The target is a RICIN domain-containing protein from Actinomycetes.

Target sequence: MMRTSLFLAATAVAAAGAIVTPQTAVAASTAPISSIRSAAQNTCLDTSTTDPSHYFLDTYGHPCNGSTAQAFAFHAMSTGPAGTYEVTSQATGQCVVPYRSALRQTACSGTVPPDSVNDEWTLQPVGTTGNQYRFVLTYTLGNPTPACIQVNPQPNGYPGPLFNLAYCSSSTAQILTLSTTP

Starting binder sequence: MKKLVKQLIEQLKKIKKLKGNAKKPLFIADENGNIQSIPLPSIKGKPEEVDEAVDEAIDEIEEEAEEIEDVEELLDKVEELIEKYFKKLKK

Co-folded model of the target and the binder:
Amino acid sequence: MMRTSLFLAATAVAAAGAIVTPQTAVAASTAPISSIRSAAQNTCLDTSTTDPSHYFLDTYGHPCNGSTAQAFAFHAMSTGPAGTYEVTSQATGQCVVPYRSALRQTACSGTVPPDSVNDEWTLQPVGTTGNQYRFVLTYTLGNPTPACIQVNPQPNGYPGPLFNLAYCSSSTAQILTLSTTP
Amino acid sequence: MKKLVKQLIEQLKKIKKLKGNAKKPLFIADENGNIQSIPLPSIKGKPEEVDEAVDEAIDEIEEEAEEIEDVEELLDKVEELIEKYFKKLKK
């Protein structure tokens, strides 16, 4: 009886895991998480504000530091070209989008239509290392001229290098290195 | 500035062909290929209503842009005018 009781207290795994089985929850529900590093500037895309009262939240280049502000989830799209994702900040849960002169963040569209924000990126492999990509904005009015994420030296008054949108090219400014292949 | 306004106007005219369903931002590109972008709201309406709203927005953009020398000010005005004229076409 007593030893059977200790045996039934089968311990941390069975009882503690009933609500919180970390292995199961993580494996079932998560998109791949990666940093996004500029090859040319050797800087990571960083979430610069988390204030939800702003419709568009800023991003900028910042020394890579492994923080949640530099971690992005890659949600594979079920429609459109292969290798197309919505990319969300782990700090805000919001989608990376082009807005004005920079990449920003806003609520993910999630559906086509009625949301007009363009938050879908097609990853075009670059080189032979298997972890470098050009990020092509999936849908543009200006087709056939494709648009890509580009990283520029820090502009005056900006807190770091600028991740923006530009016409796709072979420039190293458009090569982004992922810490995890999505 | 005139080249940027032309780019915006050309893209607004494409909305007429899309019959009011656009998933794409409005772009202007500089001489180095850097892109400024504005999200286009979802719109729905009869073709003639969409055409009228687009034409009215274009006319006012052309008028207002003559006095604007700063790109951010231009894009602020363009977003304002898009909201003004497309409001009645929102889903």

Every structure and outcome here comes from computation, and none from measurement at the bench.

## Round 1: E79D

The predicted consequence of E79D for complex formation is a loss. Glu79, on the binder's third helix, forms a salt bridge with target Arg100 and both hydrogen-bonds to and rests against target Tyr99. Aspartate keeps the polar interactions but gives up the packing, which suggests that the extra methylene matters. The starting design remains the parent sequence.

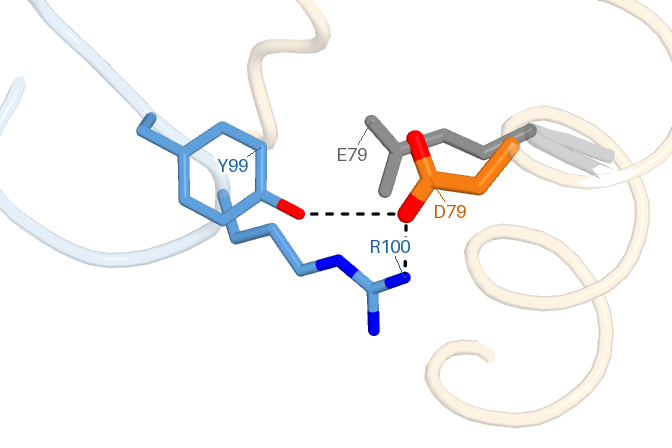
E79D beside target Tyr99 and Arg100, with the old side chain in gray, the new one in orange and target residues in blue. Here and below, any dashes link polar atoms that lie close in one sampled model; a bond that most other predictions lack is treated as absent in the text.

## Round 2: S37D

The S37D variant's engagement with the target likely fades sharply. Ser37, on the binder's second strand, hydrogen-bonds to the backbone of target Pro98 and Tyr99 and pairs main chain to main chain with Arg100. The variant cannot be placed reliably, so its contacts are unknown. A carboxylate may be poorly tolerated so near backbone carbonyls.

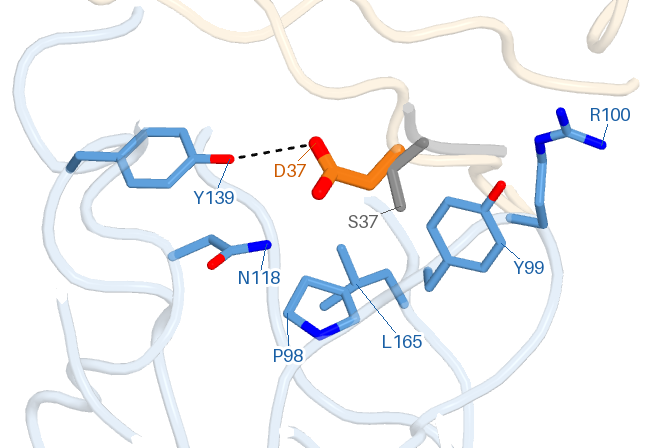
S37D with target Pro98, Tyr99 and Arg100.

## Round 3: N34P

N34P leaves the design a much weaker binder in the prediction. Asn34, on the same strand, hydrogen-bonds to target Gln150 and Asn164, whereas proline only leans against target Ser101. Neighbouring Gly33 also loses its backbone bond to target Tyr167. Proline probably costs twice here, removing a polar side chain and distorting the strand.

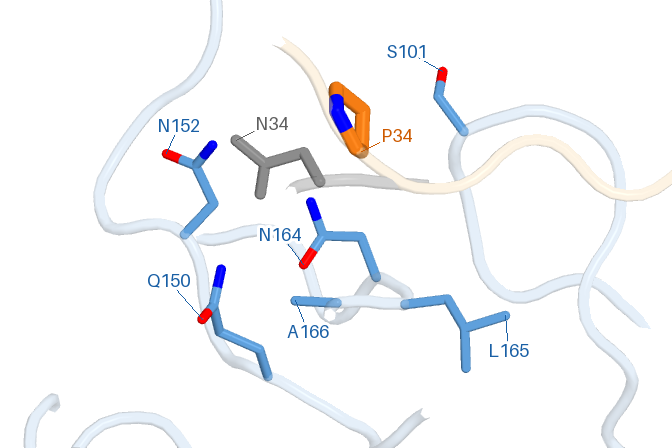
N34P with target Ser101, Gln150 and Asn164.

## Round 4: L75I

For L75I, the computed effect on complex formation is a loss. Leu75, on the third helix, lies against target Arg100 and hydrogen-bonds to it through the main chain. Isoleucine retains the packing without that bond, perhaps because branching near the backbone nudges the helix or the arginine.

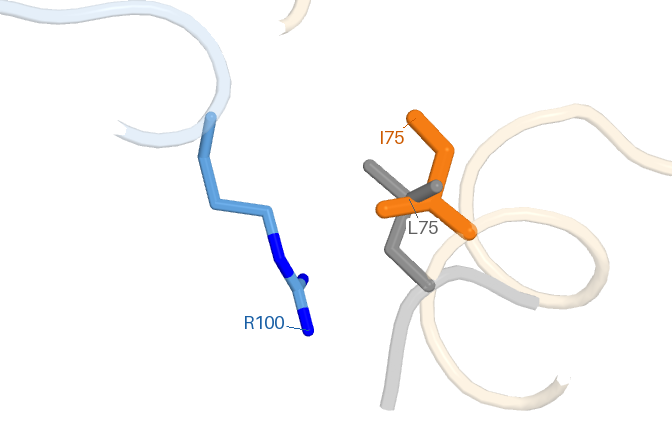
L75I next to target Arg100.

## Round 5: D76E

With D76E, engagement is expected to weaken. Binder Asp76 makes another salt bridge to target Arg100, but glutamate hardly reaches that residue despite having the same charge. The backbone bond from binder Leu75 goes too. The longer side chain seems to put its carboxylate in the wrong place.

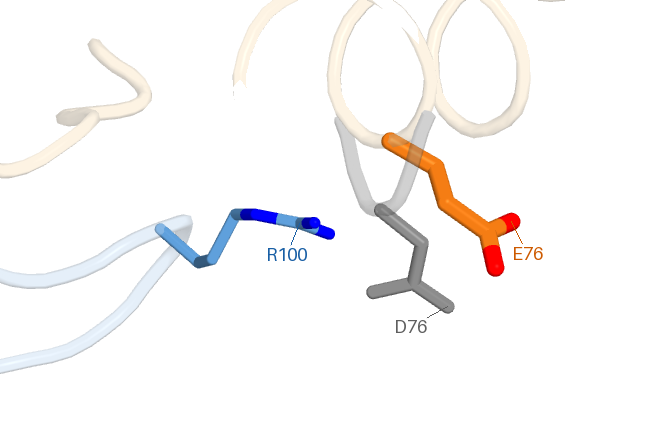
D76E next to target Arg100.

## Round 6: G33I

G33I makes for a far weaker predicted binder. Gly33, at the start of the second strand, forms a backbone hydrogen bond with target Tyr167. Isoleucine loses it and merely grazes target Ala166 and Tyr167, while the whole binder shifts. The position probably needs glycine's small size or its backbone freedom.

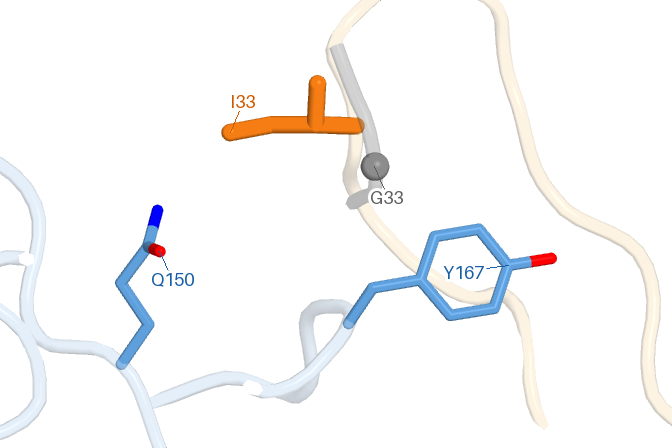
G33I with target Gln150 and Tyr167.

## Round 7: E79Q

The modelled result of E79Q is a loss in complex formation. Glutamine has glutamate's length without its charge: the salt bridge to target Arg100 becomes a hydrogen bond, the contacts with target Tyr99 vanish, and binder Leu75 loses its backbone bond. Taken with the aspartate result, this suggests that both length and charge count.

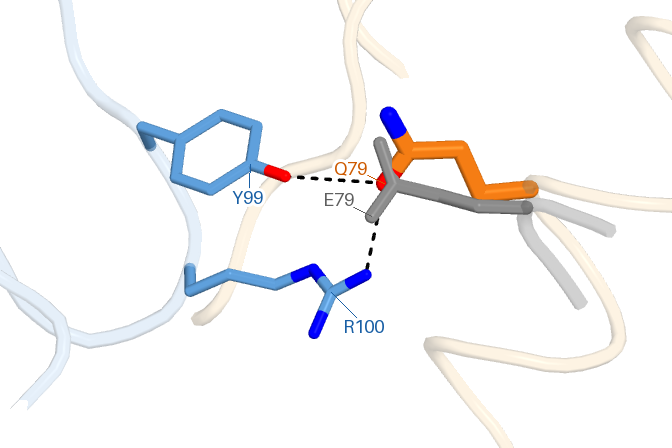
E79Q with target Tyr99 and Arg100.

## Round 8: K91Q

The K91Q variant's engagement likely holds about steady. This is the binder's last residue, and neither lysine nor glutamine makes a lasting contact with the target, so the charge appears to matter little. The parent sequence is still the starting design.

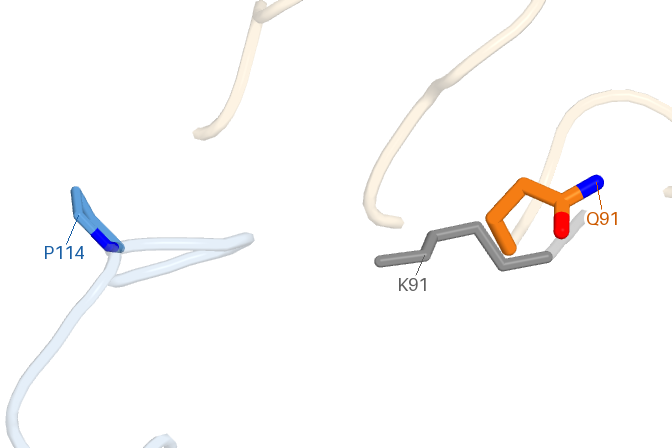
K91Q shown with target Pro114.

## Round 9: P25R

P25R is predicted to leave a weaker binder. Pro25, in the loop before the first strand, sits against target Asn118. Arginine keeps that contact and adds packing and a hydrogen bond to the backbone at target Pro98. However, binder Lys24 lets go of target Tyr139 and Thr140, and binder Phe27 of target Ala147. Proline's stiffness may be what holds these neighbours in place.

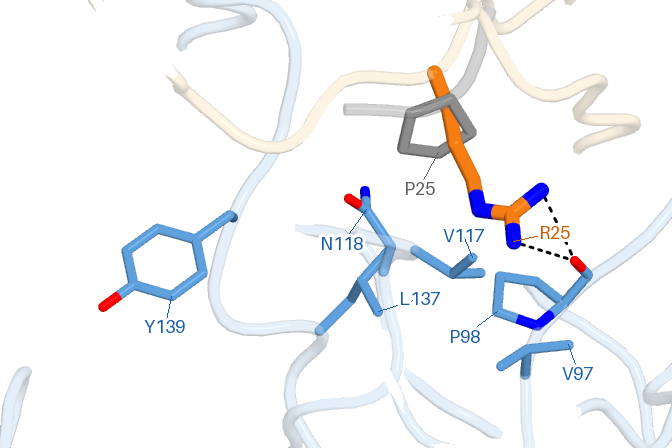
P25R with target Pro98, Asn118 and Tyr139.

## Round 10: K24P

For complex formation, K24P brings a predicted gain. Lys24 lies in the same loop, against target Tyr139, Thr140 and Leu141. Proline keeps all three and adds target Val117. Elsewhere, binder Gln11 reaches target Leu141, while binder Phe27 loses target Leu137, Ala147 and Leu165. A compact, uncharged ring plausibly suits this largely nonpolar patch and stiffens the loop. The K24P variant becomes the parent sequence.

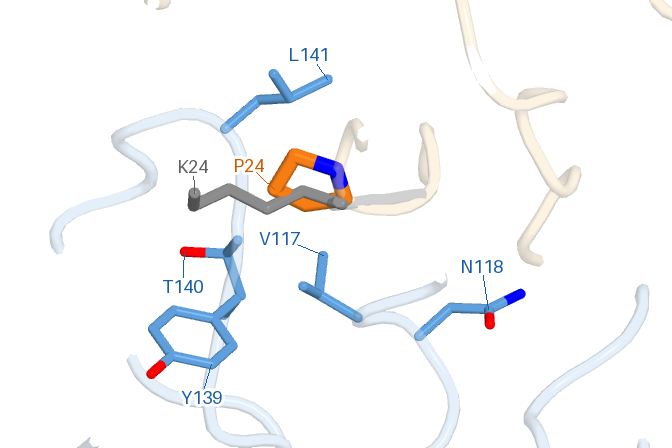
K24P with target Val117, Tyr139, Thr140 and Leu141.

## Round 11: E79L

Adding E79L to the new parent sequence likely weakens engagement. Leucine can make neither the salt bridge to target Arg100 nor the hydrogen bond to target Tyr99, and it only brushes the tyrosine. Binder Leu75 again loses its backbone bond. Nonpolar bulk appears to be no replacement for the carboxylate.

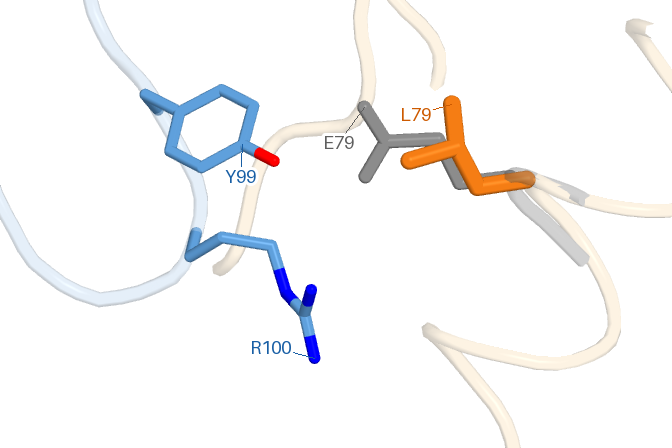
E79L with target Tyr99 and Arg100.

## Round 12: I35M

I35M yields a weaker binder in the model. Ile35, on the second strand, nestles against target Ala147, Leu165, Ala166 and Tyr167, with a backbone hydrogen bond to Leu165. Methionine preserves all of these, so the contacts do not explain the loss. Isoleucine's rigidity and preference for strands may be the difference.

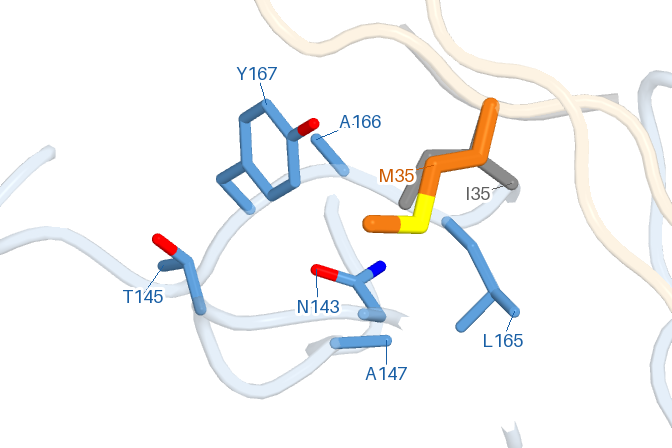
I35M with target Ala147, Leu165, Ala166 and Tyr167.

## Round 13: E79D

The computed consequence of E79D, this time alongside K24P, is a loss. Aspartate keeps the salt bridge to target Arg100 but now loses both the packing and the hydrogen bond with target Tyr99. New contacts from binder Asn21 to target Pro114 and from binder Ile38 to Arg100 do not compensate. Again, the side chain looks too short to serve both partners fully.

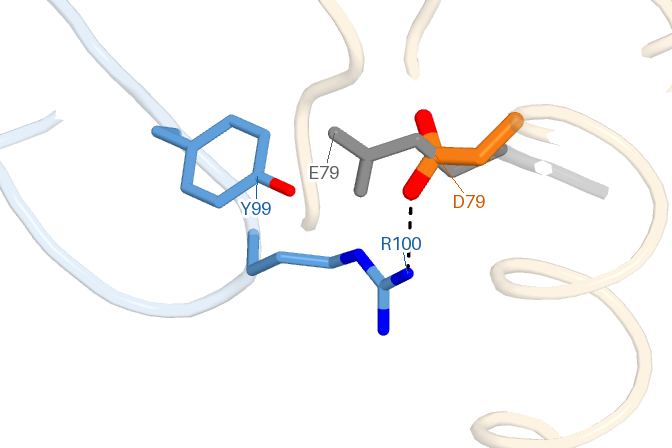
E79D in the K24P background, with target Tyr99 and Arg100.

## Round 14: L75D

The L75D variant's engagement is expected to fall steeply. An acid near target Arg100 might seem attractive, but aspartate only lies against it, forming no salt bridge and losing the backbone bond. Binder Ser37 also loses its bond to target Tyr99, although binder Phe27 recovers its earlier contacts. Since isoleucine costs less, the added penalty may come from putting a charge where the helix needs nonpolar packing.

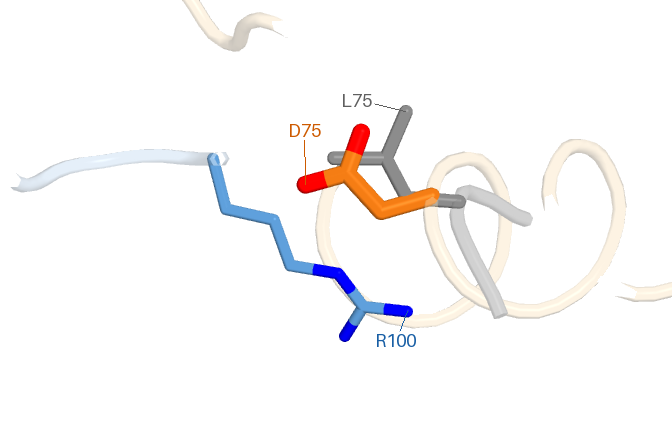
L75D next to target Arg100.

## Round 15: F27H

F27H gives a stronger predicted binder. In the parent sequence, Phe27 on the first strand rests against target Thr140 and Asn143. Histidine has only glancing contact with target Leu137, Thr140, Ala147 and Leu165. On the second strand, Gln36 gains a hydrogen bond to the backbone of target Ser101, Ser37 trades its bond to target Tyr99 for packing against Pro98, and Ile38 meets target Arg100. Histidine's own contacts do not explain the gain, but the smaller ring may let that strand settle better. K24P/F27H becomes the parent sequence.

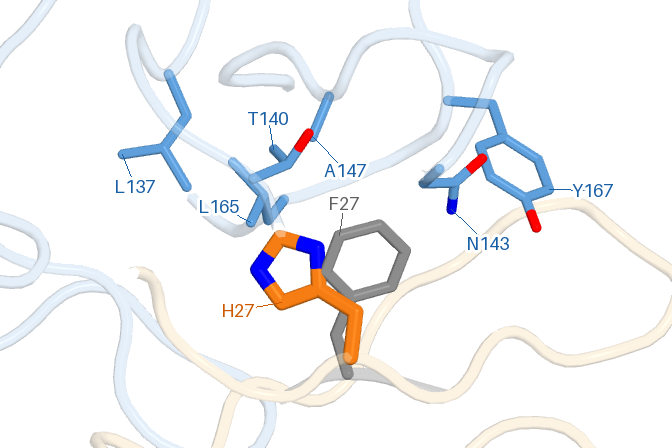
F27H with target Leu137, Thr140, Asn143, Ala147 and Leu165.

## Round 16: I35Y

The predicted effect of I35Y on complex formation is a loss. Tyrosine keeps all of isoleucine's contacts and adds a hydrogen bond to the backbone of target Thr145, so the contacts again give no explanation. As with methionine, replacing a compact, β-branched side chain may worsen the fit.

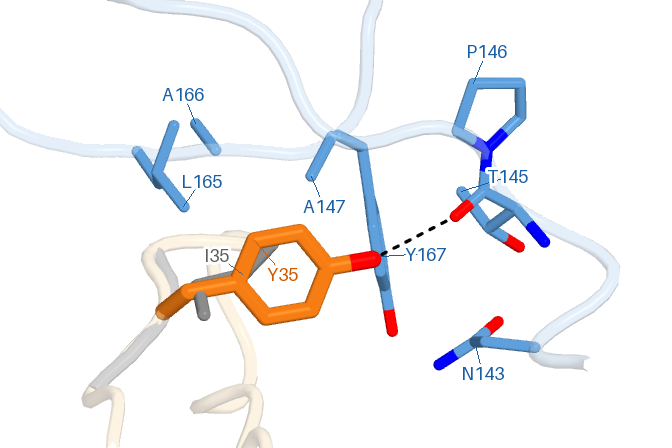
I35Y with target Thr145, Ala147, Leu165 and Tyr167.

## What the target wants

The best design is K24P/F27H, predicted to bind far better than the start and modelled with a confident interface.

Final binder sequence: MKKLVKQLIEQLKKIKKLKGNAKPPLHIADENGNIQSIPLPSIKGKPEEVDEAVDEAIDEIEEEAEEIEDVEELLDKVEELIEKYFKKLKK

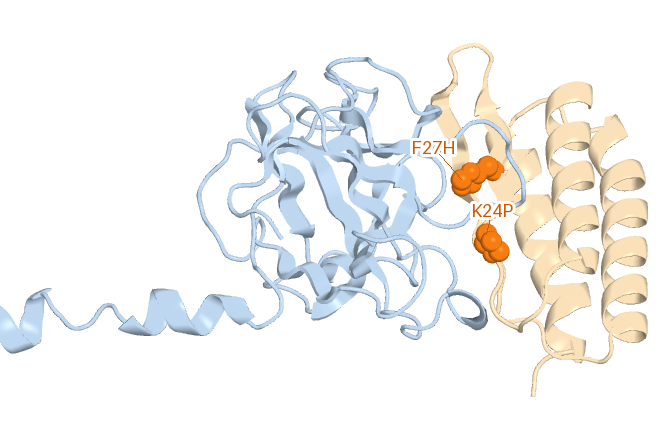
The final complex, with the target in pale blue, the binder in pale orange and the side chains at substituted positions 24 and 27 as orange spheres.

The predictions favor keeping the binder's second strand intact, with its backbone bonds to target Tyr167, Leu165 and Arg100. That means glycine at 33, a hydrogen-bonding asparagine at 34, β-branched isoleucine at 35 and a small, neutral serine at 37. Bulk at 33, proline at 34 and an acid at 37 carry large predicted penalties.

Around target Arg100, they favor precisely placed acids on the third helix: aspartate at 76 and glutamate at 79, which also engages target Tyr99. Binder Glu72 adds a further salt bridge, though it was never varied. Position 75 prefers leucine, and an acid there is especially to be avoided.

Against target Asn118 and Tyr139 to Leu141, the predictions favor rigid prolines at binder positions 24 and 25, followed by histidine over phenylalanine at 27. Extra hydrogen bonds from larger side chains at 25 or 35 bring no predicted benefit, and neither do the similar-looking replacements tried at 75, 76 and 79.